User: The site on the N-acetyltransferase YjaB sets aromatic and aliphatic side chains among acidic and basic ones. How can a small protein cover the greasy parts while accommodating the charges around them?

The target sequence is: MTVVLRAATAGDGAAVAEVYLRSYDTALPDVRRPHTDDEVREYIRHVVIPRGTTWVARAAGSVVGMMVLDGERLGQLYLDPAWRGRGIGDRFVALAKERSPDGLTLWTFQVNAPARRFYERHGFTPTQWTDGDNEEGEPDVRYDWRP

The starting minibinder is: MEEFREEVRRRLEILRRFLSPEDFEEAKEIGREYVRRMGVEEVAELAERGELPLIKDVFDEMIERHGLRPNSAVRDTVYVTMLELAVEYLLERR

In silico complex, binder last:
Amino acid sequence: MTVVLRAATAGDGAAVAEVYLRSYDTALPDVRRPHTDDEVREYIRHVVIPRGTTWVARAAGSVVGMMVLDGERLGQLYLDPAWRGRGIGDRFVALAKERSPDGLTLWTFQVNAPARRFYERHGFTPTQWTDGDNEEGEPDVRYDWRP
Amino acid sequence: MEEFREEVRRRLEILRRFLSPEDFEEAKEIGREYVRRMGVEEVAELAERGELPLIKDVFDEMIERHGLRPNSAVRDTVYVTMLELAVEYLLERR
Repeated sequence: MTVVLRAATAGDGAAVAEVYLRSYDTALPDVRRPHTDDEVREYIRHVVIPRGTTWVARAAGSVVGMMVLDGERLGQLYLDPAWRGRGIGDRFVALAKERSPDGLTLWTFQVNAPARRFYERHGFTPTQWTDGDNEEGEPDVRYDWRP
Repeated sequence: MEEFREEVRRRLEILRRFLSPEDFEEAKEIGREYVRRMGVEEVAELAERGELPLIKDVFDEMIERHGLRPNSAVRDTVYVTMLELAVEYLLERR
């Protein structure tokens, strides 16, 4: 099955939101979501997509992954749960490094061990830890990559 | 243009729900401060050329100086506030 990565368009907003929500709920069932599904859908469609910083992975006519890359900030990277383990995440990180060759920074929750292992495998190192002063009330950790 | 102004206002209302009231108002004030420093004409010219996103990298220093963490919603609120002021300027000059 061919997977194509491309920049998101306005028409992708609904599909991107659903990938985010499904991926979040599967990966982070114990982390509080402070906003309703509809608030997240509105935010992605009307705020995130128009930024022009979102990439999508498409397979079989469907959006199966999304990445938000804003300068050096890797803000979001989510895959449909059914499409994990196929190297799509690896391809998103390769794209991010190509687009921001001087470095990348990101935040992930400290409890998200799979994400932390994934980013460490790609050469990211943890640089800053928090006690959860965020909307979710969940400690997060900053990762940096430098070429 | 008037449709775009309504879209900008919608974005601000969505962002209001993603920040505390205090953080939302402070982020808007940061955006207003940026427009004052650059001049609304220059901000509007950048917006017309699609180049306004290129200045986002300098937001973090001012955001931190105002006691906020530069998360996505704060950064977006600064940016969209600047865009609102640019759009209002362009509508008045037409």

Reply: Each substitution probes that balance and is compared with the template, meaning the best design so far. The structures and binding effects are computed rather than measured, so they may be mistaken.

User: What does I14R do?

Reply: I14, in the binder's first helix, rests against target E42, Y43, H46 and V47. Arginine is predicted to diminish binding sharply. No reliable bound arrangement emerges, probably because a long, charged side chain fits poorly into this largely nonpolar contact.

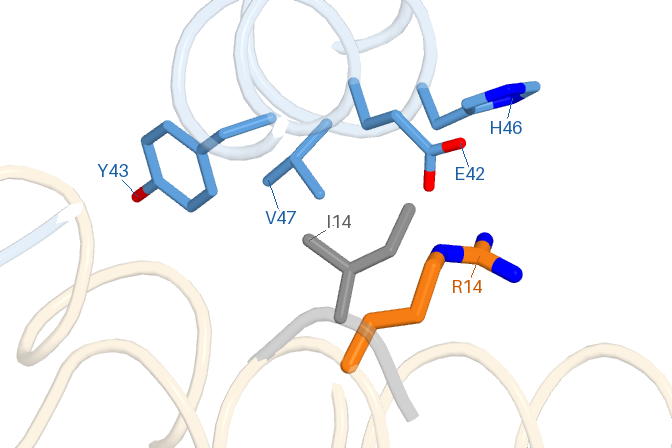
I14R is shown with target E42, Y43, H46 and V47, with the old side chain gray, the new one orange and target residues blue. Only one of the repeated predictions is pictured each time, with dashes for its possible hydrogen bonds; the text counts only contacts that most of the models share.

User: And L19K?

Reply: Binder L19 sits in a loop and only grazes target E135. The mutant comes out far behind in the prediction. Lysine grazes the same residue, so the contacts do not explain the loss.

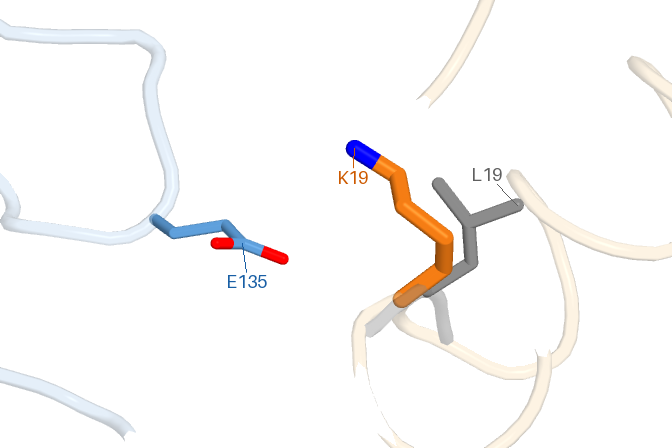
L19K is shown beside target E135.

User: What happens with R11L?

Reply: R11, on the binder's first helix, hydrogen-bonds to the backbone of target H46 and lies against V47 and P50. The modelled interaction gets much weaker. Leucine touches only H46, while binder R10 loses target H46 and binder I14 and L15 lose target V47. Arginine may help seat this whole stretch of helix.

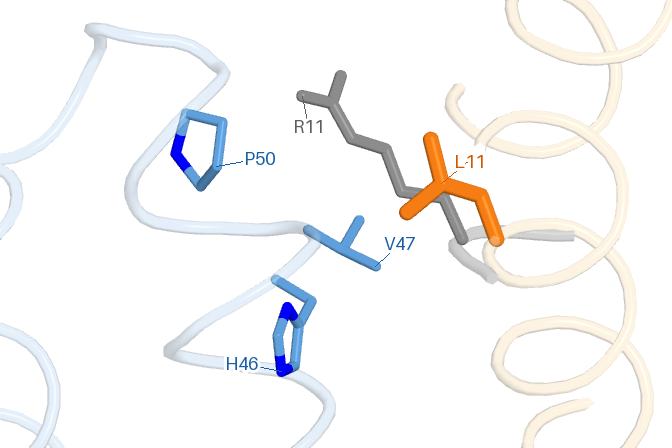
R11L is shown with target H46, V47 and P50.

User: How about a polar residue there, R11N?

Reply: Replacing the same arginine beside target H46, V47 and P50 with asparagine is predicted to diminish binding. Only the V47 contact remains, suggesting that asparagine is too short to make the backbone hydrogen bond.

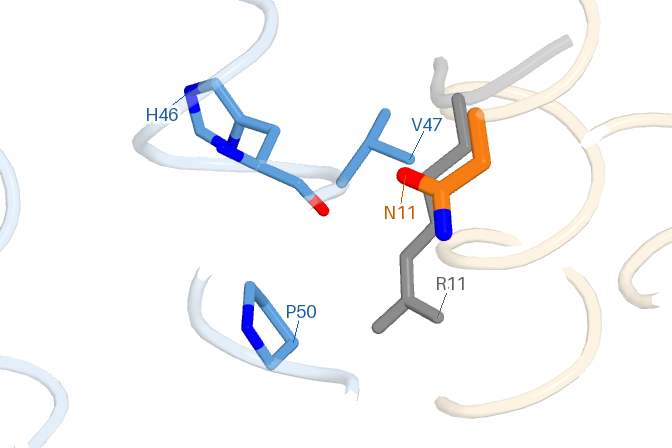
R11N appears beside target H46, V47 and P50.

User: What does F18H change?

Reply: F18, further along the binder's first helix, nestles against target H35, E39 and Y43. With histidine, the modelled interaction gets weaker. The new ring touches H35 and Y43 and hydrogen-bonds to H35, but loses E39, and binder P70 loses its backbone hydrogen bond to target R73. The added bond apparently cannot replace a larger, greasier ring.

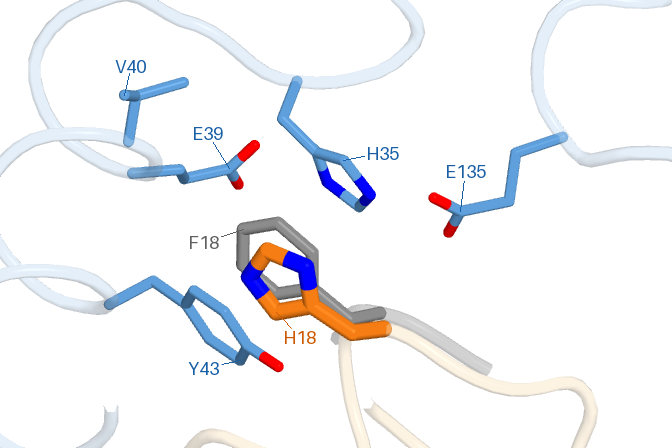
F18H is shown among target H35, E39, V40, Y43 and E135.

User: And R11Y?

Reply: This puts a ring in place of the arginine that bonds to the target's H46 backbone and touches V47 and P50. The mutant falls far behind in the prediction. It has no dependable docked structure, perhaps because rigid tyrosine cannot follow arginine's path.

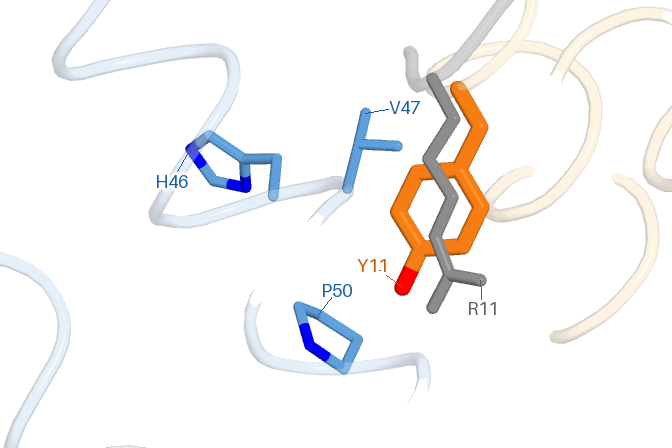
R11Y is drawn with target H46, V47 and P50.

User: How does R69I fare?

Reply: R69, in a binder loop, forms a salt bridge with target D140. Isoleucine is predicted to diminish binding. It makes no lasting target contact, so the missing charge pair is the likely cost.

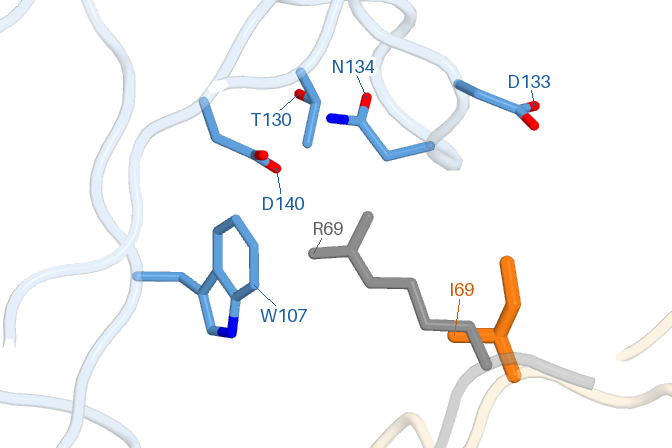
R69I is shown near target W107, T130, D133, N134 and D140.

User: What about N71T?

Reply: N71, in the same binder loop, has no persistent contact with the target. The modelled interaction gets stronger, and this mutant becomes the template. Threonine only brushes target R73, but binder R75 gains a hydrogen bond to the backbone of target D70, while binder D76 comes near that residue's like charge. The effect may be indirect, with branched threonine adjusting the loop and the helix after it.

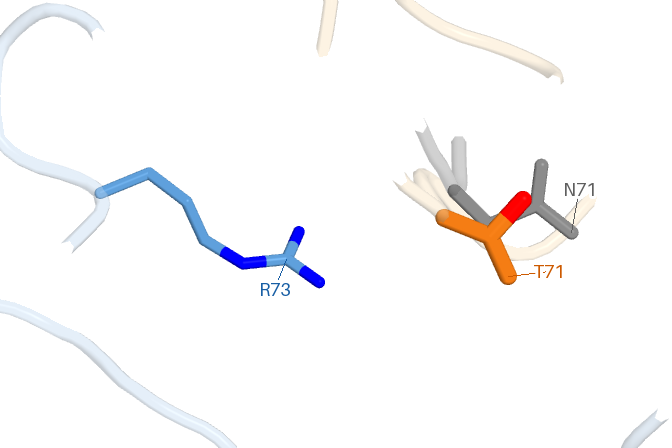
N71T appears beside target R73.

User: What does R75D do?

Reply: R75, in the binder's fifth helix, makes that backbone bond and a salt bridge with target D70, and leans on target R73 despite their shared charge. Aspartate comes out behind in the prediction. It forms a salt bridge with R73 but gives up the bonds to D70 and puts a negative charge beside it, which seems a poor trade.

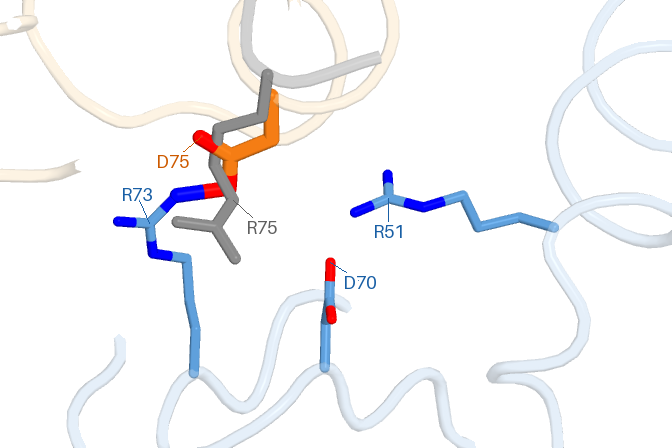
R75D is shown with target R51, D70 and R73.

User: And R69E?

Reply: In this template, binder R69 lies against target W107 as well as pairing with D140. The modelled interaction becomes far weaker. Glutamate finds no stable partner, binder R75 loses its bond to the target backbone, and binder Y79 leaves target R51. Repulsion from this acidic part of the target is a plausible cause.

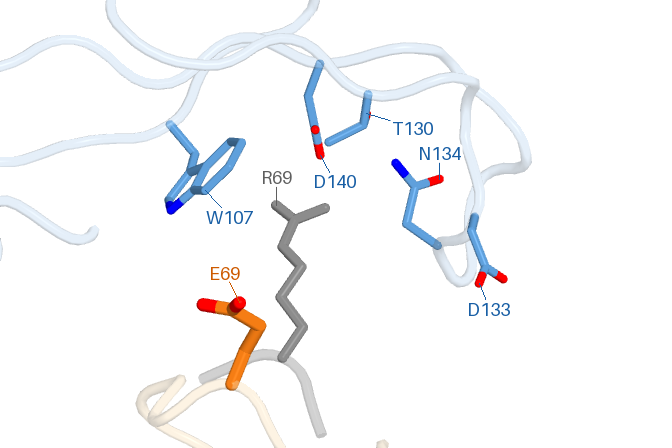
R69E is drawn near target W107, T130, D133, N134 and D140.

User: What comes of F18N?

Reply: Swapping the ring that covers target H35, E39 and Y43 for asparagine is predicted to diminish binding greatly. Like histidine, it hydrogen-bonds to H35 and touches H35 and Y43. Binder E7 gains a hydrogen bond to target H46, but binder R75's backbone bond and Y79's contact disappear. Losing the broad aromatic surface probably outweighs the polar gains.

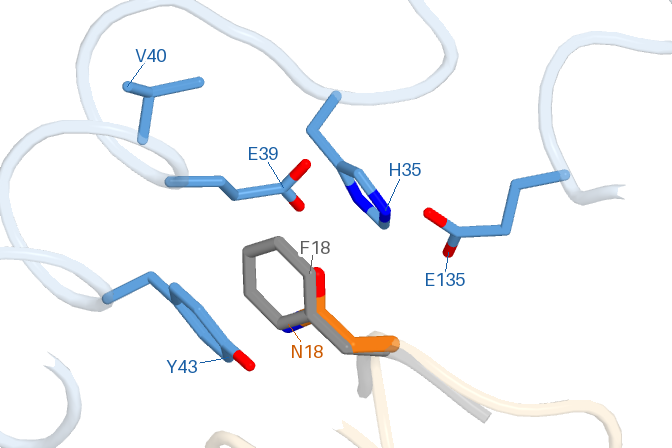
F18N appears among target H35, E39, V40, Y43 and E135.

User: What about R69I now that the template carries N71T?

Reply: The arginine being replaced touches target W107 and pairs with D140. The mutant again comes out behind in the prediction. Isoleucine merely skims target D133, which supports a role for arginine's reach and charge in both backgrounds.

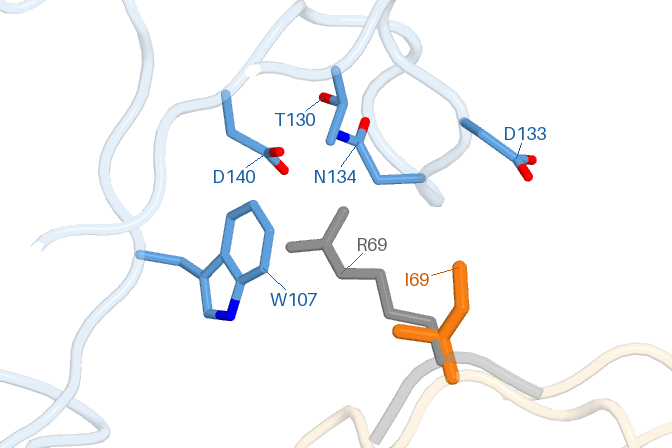
R69I is shown with target W107, T130, D133, N134 and D140.

User: How does I14H fare?

Reply: Binder I14 fits against target E42, Y43, H46 and V47. Histidine makes the modelled interaction much weaker. As with arginine, no trustworthy placement emerges, suggesting that a polar ring suits this spot in neither shape nor chemistry.

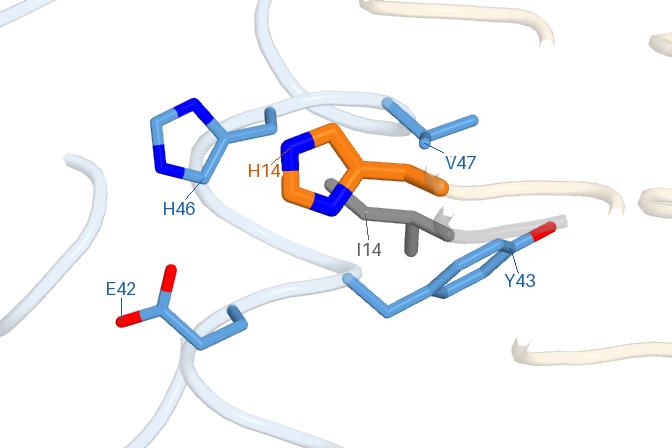
I14H is drawn with target E42, Y43, H46 and V47.

User: And F18W?

Reply: This enlarges the ring facing target H35, E39 and Y43. Predicted binding is essentially unchanged, so the template keeps phenylalanine. Tryptophan touches target H35, V40 and Y43 and makes a backbone hydrogen bond with H35. There seems to be room for a bigger aromatic group, with no clear benefit.

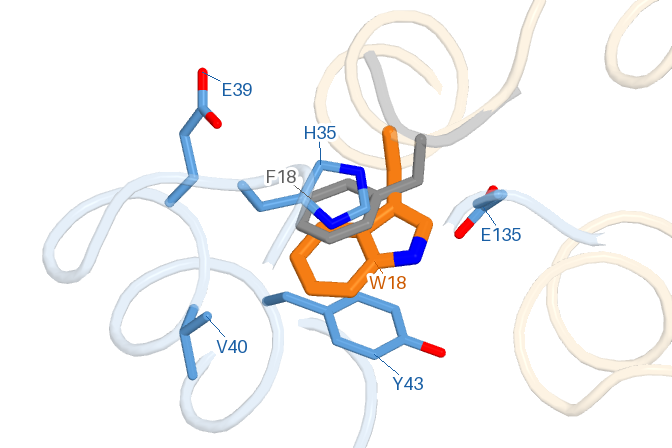
F18W is shown among target H35, E39, V40, Y43 and E135.

User: What does I14V do?

Reply: It trims a carbon from the side chain resting on target E42, Y43, H46 and V47. The substitution is predicted to diminish binding. Valine loses E42, binder R11 loses its bond to target H46 and its contact with V47, and binder R75's backbone bond goes too. Staying nonpolar likely makes it less costly than arginine or histidine, but isoleucine appears to fill the space better.

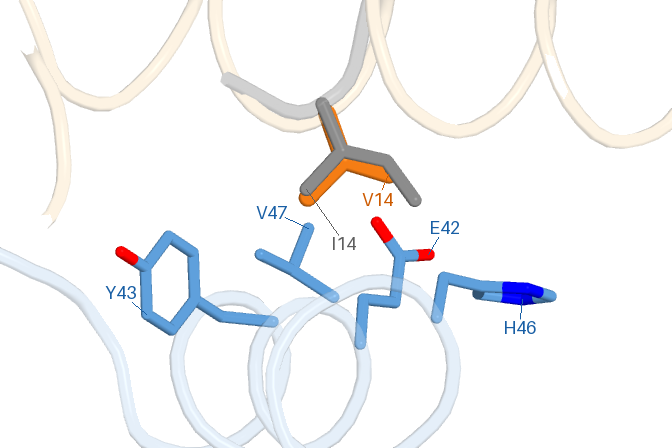
I14V appears beside target E42, Y43, H46 and V47.

User: What about F18R?

Reply: Here a charged chain replaces the ring on target H35, E39 and Y43. The mutant lands far behind in the prediction. Arginine still touches H35 and Y43 but forms no salt bridge with the nearby acids, and binder L15 loses target Y43. This patch seems to favor a broad hydrophobic ring over a complementary charge.

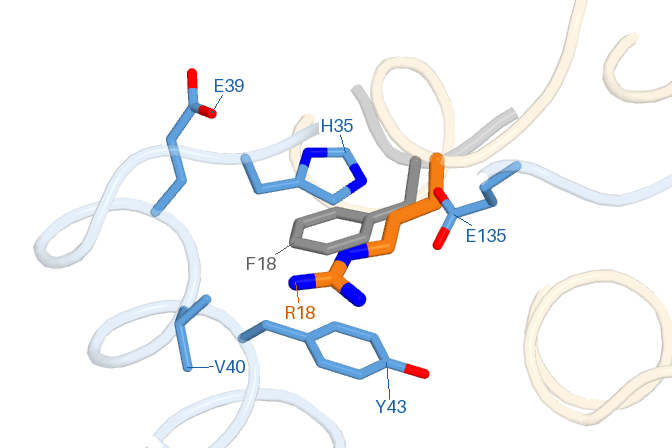
F18R is drawn among target H35, E39, V40, Y43 and E135.

User: And P70D?

Reply: Binder P70, a loop residue, makes a backbone hydrogen bond with target R73. Aspartate is predicted to boost binding, and the mutant becomes the template. The backbone bond persists, binder S72 gains a hydrogen bond to target R73, and binder R11 adds packing against target H46. Binder D70 and D60 both sit near the like-charged target E72, so simple charge matching is an incomplete explanation. Removing proline may let the loop settle more favorably.

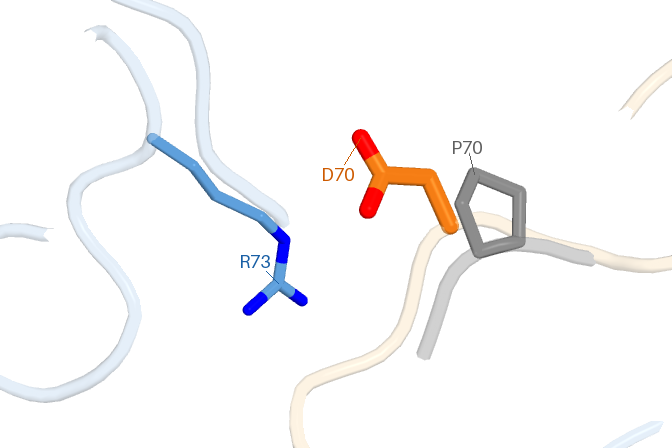
P70D is shown beside target R73.

User: Which design is best overall?

Reply: The one carrying N71T and P70D, which comes out far ahead of the starting design in the prediction and has a confidently modelled interface.

Its sequence is: MEEFREEVRRRLEILRRFLSPEDFEEAKEIGREYVRRMGVEEVAELAERGELPLIKDVFDEMIERHGLRDTSAVRDTVYVTMLELAVEYLLERR

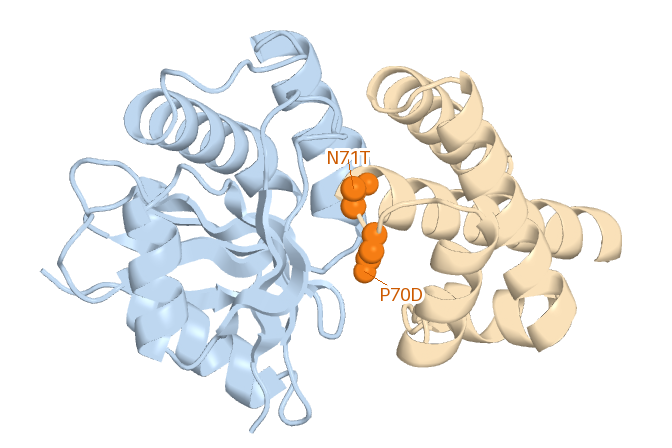
The whole final complex shows the target in pale blue and the binder in pale orange, with the P70D and N71T side chains as orange spheres.

User: So what does this target want from a binder?

Reply: The predictions favor a helix laying fitted nonpolar side chains across target Y43, H46 and V47. On the binder, that means isoleucine at 14, with L15 alongside, and phenylalanine or tryptophan at 18.

Around that core, they favor binder arginines at 11 for the target's H46 backbone, at 69 for target D140 and W107, and at 75 for target D70 and E72. Binder D76 bonds to target Y43 and R51, though no substitution tests it. In the binder loop, aspartate at 70 and threonine at 71 are preferred, probably for how they position their neighbors.

The changes to avoid, by these predictions, are polar or smaller residues at 14, small polar or positively charged ones at 18, lysine at 19, and the tested replacements of those arginines. A new hydrogen bond or salt bridge need not repay the contacts it displaces.